# Editing a minibinder against cyanobacterial Hfq

The target is Hfq, an RNA-binding protein from Cyanobacteriota. Its site consists of a β-strand, which pairs with the third strand of a 93-residue minibinder, and the surrounding surface.

Target sequence: MTEFQTGTPSVRQIQGFIKEATEVELKLITNDLLIGRIRWQDQDCLCFLDEADQPIIIWHHAIAYIKPKNGAGGNRSLQVFESHEVMSAE

Starting binder, the first lead: SEEEILEVVRRMLERYARRRGKRGVRVRARVRNDFIEIVLEGPRGRLTVVQPLDPFIEEFGSIEAEGVPELEELSPRVRKRFEIIYEAIDEVL

All structures and binding outcomes here are computed, not measured.

## Design 1

Q: Claim: serine in place of Asn33 makes a better predicted binder. Agree or disagree?

A: Disagree; it is about equal. This loop asparagine only grazes target Ile29 and Thr30, and serine makes no lasting contact, so there seems little to lose. The edit is dropped.

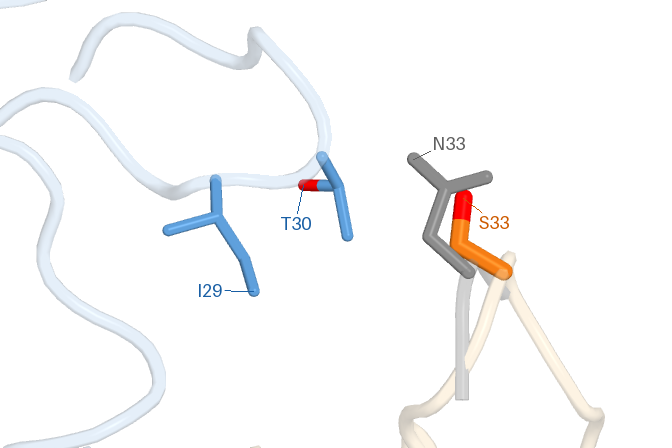
Serine (orange) in place of Asn33 (gray), near target Ile29 and Thr30 (blue). Dashes in these pictures mark polar contacts in a single prediction; the discussion ignores those that don't recur across predictions.

## Design 2

Q: If we put valine in place of Pro52, do we lose affinity?

A: Yes, predicted affinity falls sharply. Proline, on the third strand, rests against target Trp59, and its compact ring may suit both that surface and the local backbone shape. The variant cannot be placed reliably, so its contacts are unknown. Proline stays.

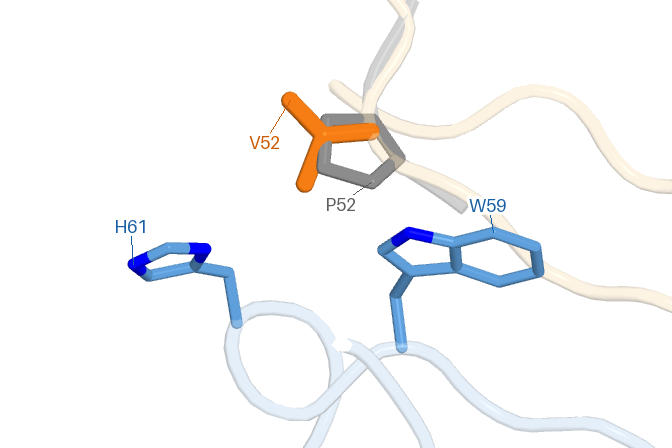
Valine in place of Pro52, overlaid on the earlier pose, with target Trp59 and His61.

## Design 3

Q: With leucine in place of Phe35 and glutamine in place of Arg81, is binding tighter?

A: Yes, it is predicted to be tighter. On the second strand, leucine keeps phenylalanine's contacts with target Ile29 and Ala62 but trades His61 for Thr30, which binder Asn33 now also meets. Glutamine, on the third helix, lies against target Trp59 as arginine did. Reduced bulk or the removed charge might help, but neither edit is isolated. This becomes the current lead.

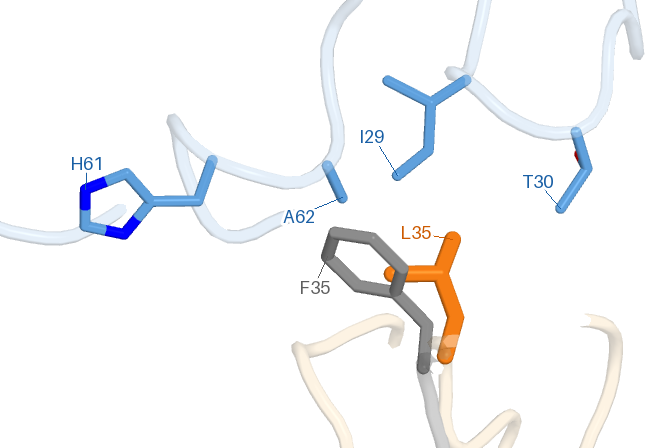
Leucine in place of Phe35, with target Ile29, Thr30, His61 and Ala62.

## Design 4

Q: Is binding lost with histidine in place of Thr48 and isoleucine in place of Pro52?

A: Yes, modelled binding declines. Histidine preserves the third strand's backbone hydrogen bonds to target Pro55 and Ile57, while isoleucine leaves target Trp59 for His61 and Ala62. Design 2 makes losing proline the likelier cause, though histidine may contribute. Neither edit is kept.

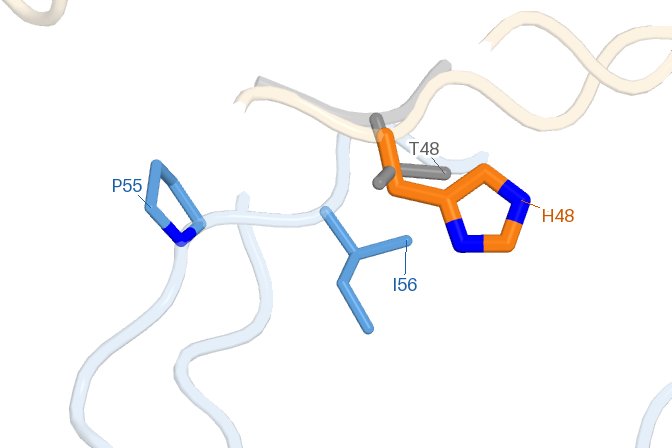
Histidine in place of Thr48, with target Pro55 and Ile56.

## Design 5

Q: Evaluate arginine in place of Lys80: better binder, worse binder, or equivalent?

A: Equivalent, by prediction. Both positive side chains reach from the third helix to form a salt bridge with target Asp44, which probably explains the tie. Lysine stays.

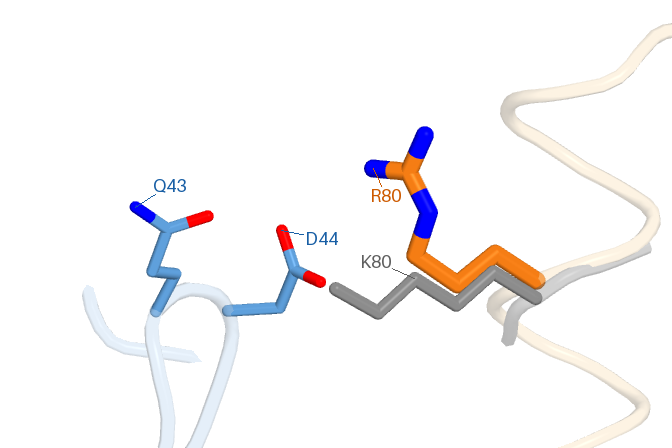
Arginine in place of Lys80, with target Gln43 and Asp44.

## Design 6

Q: Would valine in place of Gln51 be worth keeping for binding?

A: Yes, predicted binding improves greatly. Both residues touch target Trp59, but valine is nonpolar and favors strands, so it plausibly suits the aromatic ring while steadying the third strand. Nearby packing shifts: binder Val50 gains target Ile58 and binder Ile85 gains target Trp59, although target Ile57 loses some contact. This becomes the current lead.

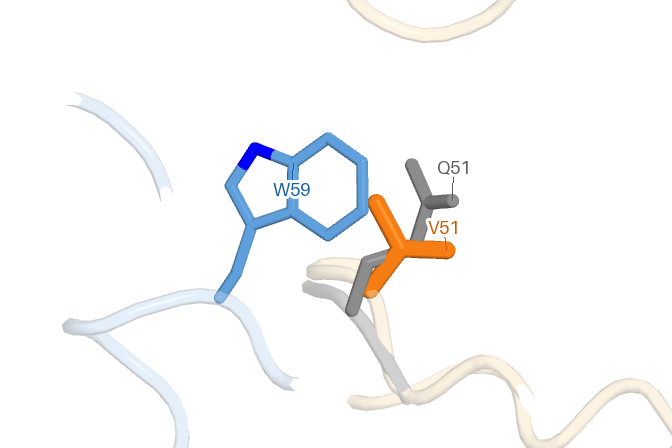
Valine in place of Gln51, with target Trp59.

## Design 7

Q: Claim: phenylalanine in place of Val50, with valine in place of Pro52, beats the current lead. Agree or disagree?

A: Disagree; it is predicted to bind far worse. Phenylalanine keeps the strand pairing and adds contacts with target Leu28 and Ile56, but binder position 52 loses target Trp59. That valine was costly alone, so phenylalanine's own effect is unclear. Both edits are dropped.

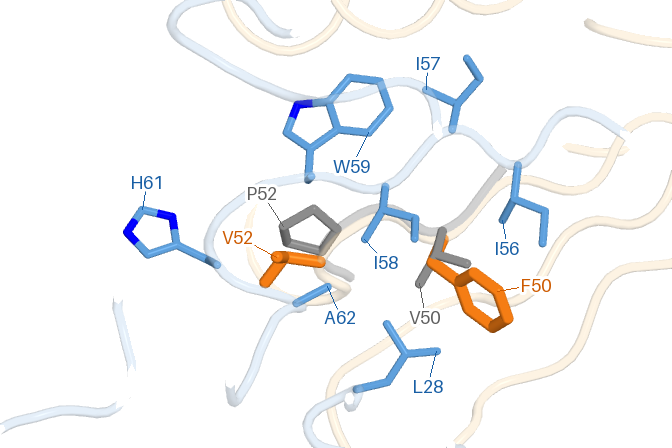
Phenylalanine in place of Val50 and valine in place of Pro52, with target residues including Leu28, Ile56, Trp59 and His61.

## Design 8

Q: If we put histidine in place of Asn33 and valine in place of Glu37, do we lose affinity?

A: No, we gain predicted affinity. Asparagine sat against target Thr30, whereas histidine only brushes Ile29 and Thr30. Position 37, on the binder's second strand, has no stable target contact before or after. The contacts do not explain the gain. Both edits enter the current lead.

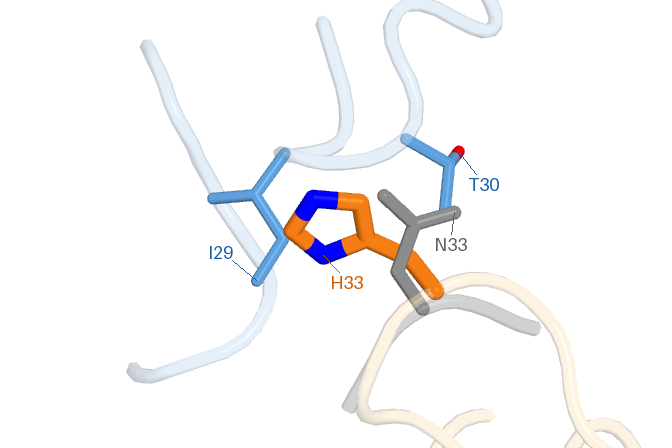
Histidine in place of Asn33, with target Ile29 and Thr30.

## Design 9

Q: With arginine in place of Val51 and valine in place of Pro52, is binding tighter than the current lead's?

A: No; computed binding is far weaker. Arginine still touches target Trp59, while valine keeps target His61 but loses Trp59. Losing proline could suffice, though a long, charged neighbor may add to the cost. Neither edit is kept.

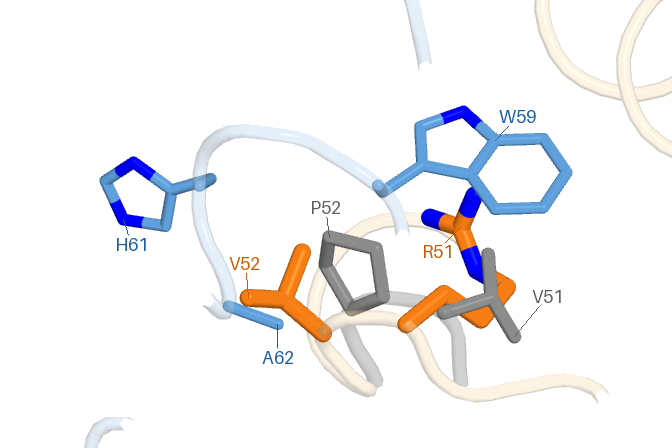
Arginine in place of Val51 and valine in place of Pro52, with target Trp59, His61 and Ala62.

## Design 10

Q: Is binding lost with lysine in place of Arg32?

A: No, it is predicted to be preserved. In the current lead, this first-strand arginine only skims target Thr30. Lysine settles against it and forms a salt bridge with target Asp32, perhaps gaining little because water competes for those charges. Arginine stays.

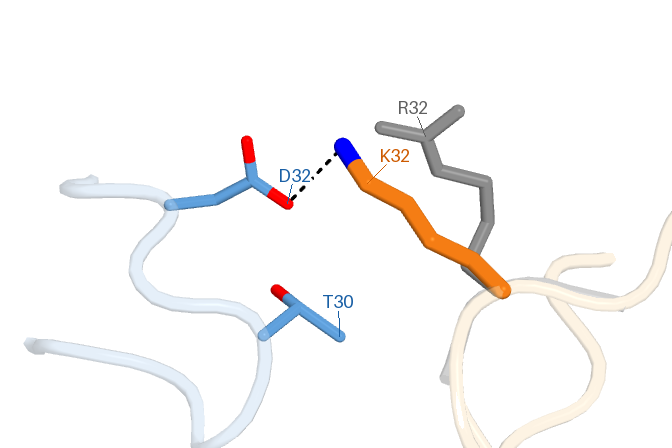
Lysine in place of Arg32, with target Thr30 and Asp32.

## Design 11

Q: Evaluate methionine in place of Ile84: better binder, worse binder, or equivalent?

A: A far worse predicted binder. From the third helix, isoleucine touches target Asp44, Cys45 and Trp59. Methionine keeps only Cys45 and reaches target Trp40, while binder Val49 also loses target Trp59. The longer, flexible chain seems to disturb the packing around that ring. Isoleucine stays.

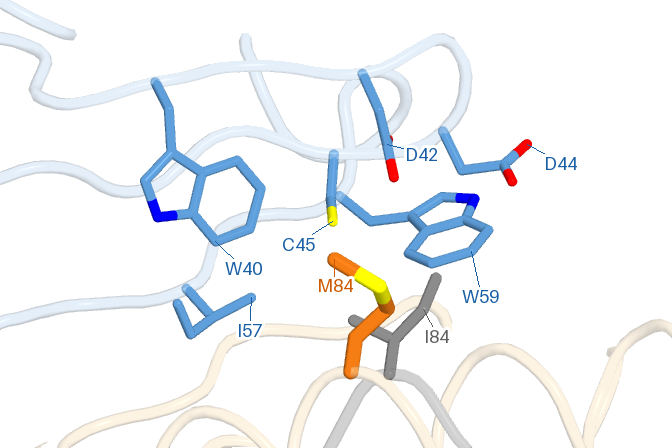
Methionine in place of Ile84, with target residues including Trp40, Asp44, Cys45 and Trp59.

## Design 12

Q: Would valine in place of Thr48 be worth keeping for binding?

A: Not especially; modelled binding barely changes. The similarly shaped residues both touch target Ile56 and hydrogen-bond through the backbone to target Pro55 and Ile57, suggesting that the hydroxyl matters little. Threonine stays.

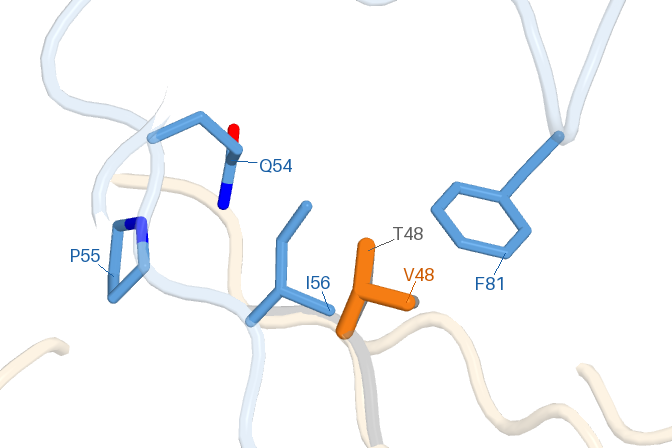
Valine in place of Thr48, with the old binder overlaid on the new pose, near target Gln54, Pro55, Ile56 and Phe81.

## Design 13

Q: Claim: leucine in place of Val50 beats the current lead. Agree or disagree?

A: Disagree; predicted binding is about equal. Leucine retains the backbone bonds to target Ile57 and Trp59 and the contact with Ile58, and also reaches target Leu28. This nonpolar patch apparently accepts either side chain. Valine stays.

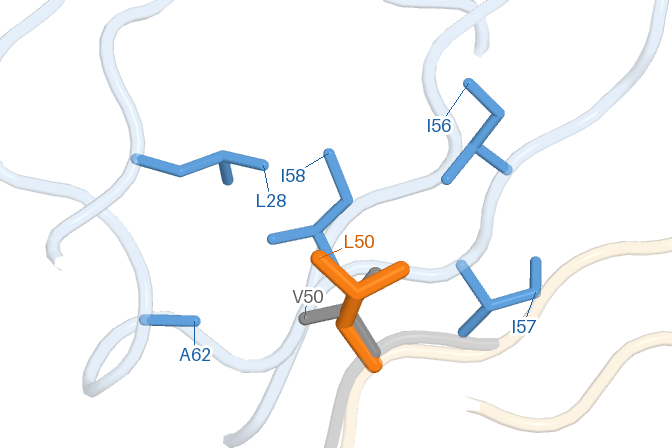
Leucine in place of Val50, with target Leu28, Ile56, Ile57, Ile58 and Ala62.

## Design 14

Q: If we put histidine in place of Arg32, do we lose affinity?

A: Yes, computed affinity falls. Histidine meets target Thr30 more fully than arginine and hydrogen-bonds to target Asp32, but binder Pro52 loses target His61. That loss may outweigh the local gains. Arginine stays.

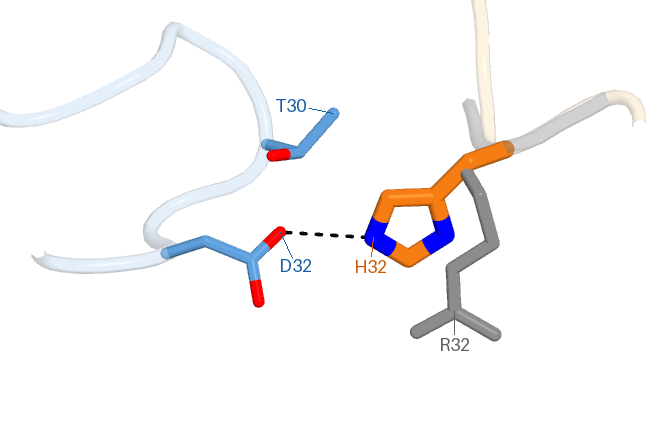
Histidine in place of Arg32, with the old binder overlaid on the new pose, near target Thr30 and Asp32.

## Design 15

Q: Does serine in place of Val50 tighten binding to the target?

A: No; predicted binding is far weaker. The variant has no dependable bound structure to inspect. Valine lay against target Ile58, and small, polar serine probably covers that nonpolar surface poorly and supports the strand less well. Valine stays.

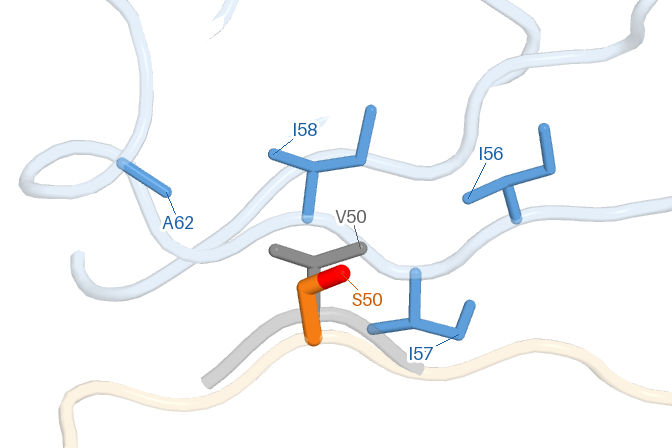
Serine in place of Val50, overlaid on the earlier pose, with target Ile56, Ile57, Ile58 and Ala62.

## Design 16

Q: Is binding lost with methionine in place of Asp34 and proline in place of Leu47?

A: Yes, modelled binding declines steeply. The loop aspartate grazed target Ile29 and the third-strand leucine rested on target Pro55; the variant's placement is uncertain. Proline lacks a backbone NH and may break the strand here, though the edits are not separated. Both are dropped.

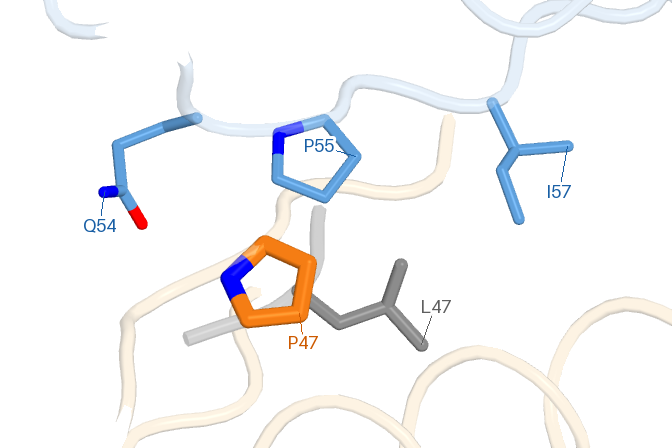
Proline in place of Leu47, with target Gln54, Pro55 and Ile57.

## Design 17

Q: Evaluate glutamate in place of Arg32 with tyrosine in place of Val51: better, worse, or equivalent?

A: Far worse, by prediction. Glutamate brings a negative charge near the negative target Asp32. Tyrosine still touches target Trp59, but binder Val49 loses target Ile57 and Trp59. Repulsion, crowding or both could be responsible. Neither edit is kept.

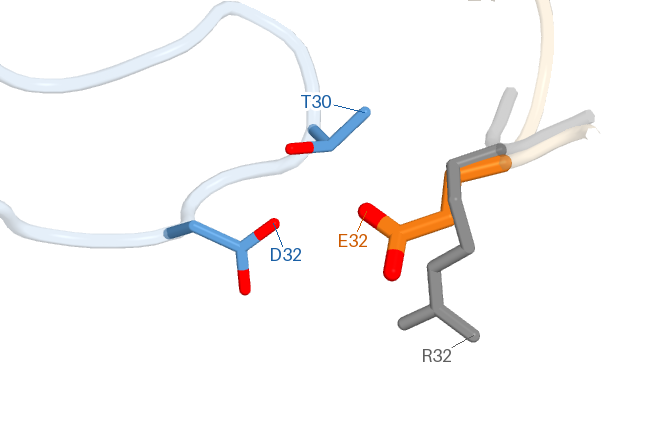
Glutamate in place of Arg32, with target Thr30 and Asp32.

## Design 18

Q: Would leucine in place of Gln81 be worth keeping for binding?

A: No, predicted binding declines. Both side chains reach target Trp59 from the third helix, so the contacts offer no explanation. A more hydrophobic neighbor does not automatically suit this ring. Glutamine stays.

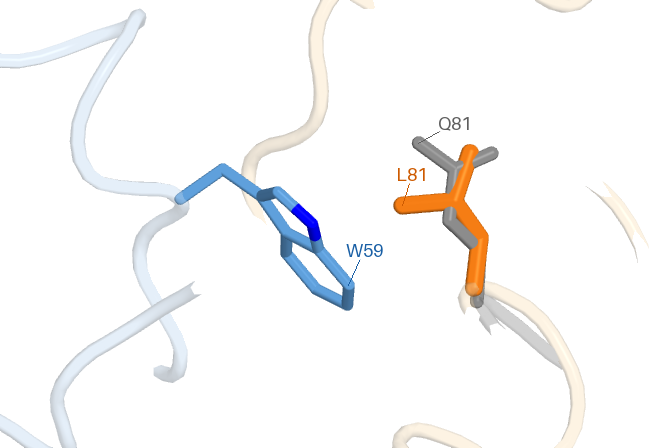
Leucine in place of Gln81, with target Trp59.

## What the predictions favor

Design 8 is the best overall, with a confidently modelled interface and far better predicted binding than the start. It carries the new residues His33, Leu35, Val37, Val51 and Gln81.

Final sequence: SEEEILEVVRRMLERYARRRGKRGVRVRARVRHDLIVIVLEGPRGRLTVVVPLDPFIEEFGSIEAEGVPELEELSPRVRKQFEIIYEAIDEVL

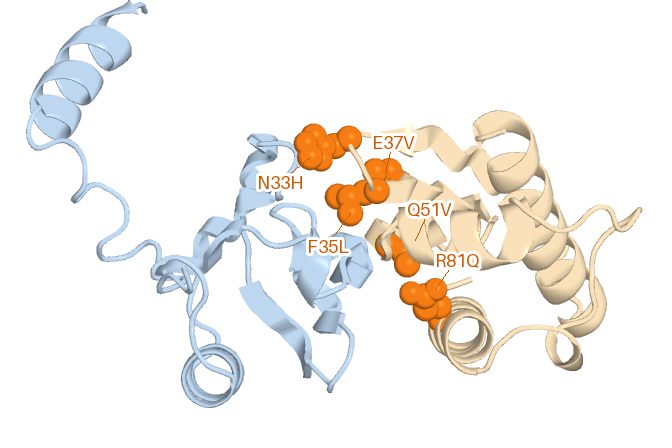
The final complex, with the target pale blue, the binder pale orange and changed side chains as orange spheres.

The predictions favor a binder strand whose positions 48 and 50 pair through the backbone with target Pro55, Ile57 and Trp59. Threonine or valine serves at 48, and valine or leucine at 50. Target Trp59 is the hub, surrounded by binder Val49, Val51, Pro52, Gln81, Ile84 and Ile85. Single edits support valine at 51, proline at 52, glutamine over leucine at 81, and isoleucine at 84.

Around this center, binder Leu35 covers target Ile29 and Ala62, binder Leu47 and Val92 meet target Pro55, and lysine or arginine at binder position 80 pairs with target Asp44.

In the binder, the predictions argue against replacing Pro52, and against serine at 50, methionine at 84 and histidine at 32. Paired edits also cast doubt on proline at 47, glutamate at 32 and large side chains at 51.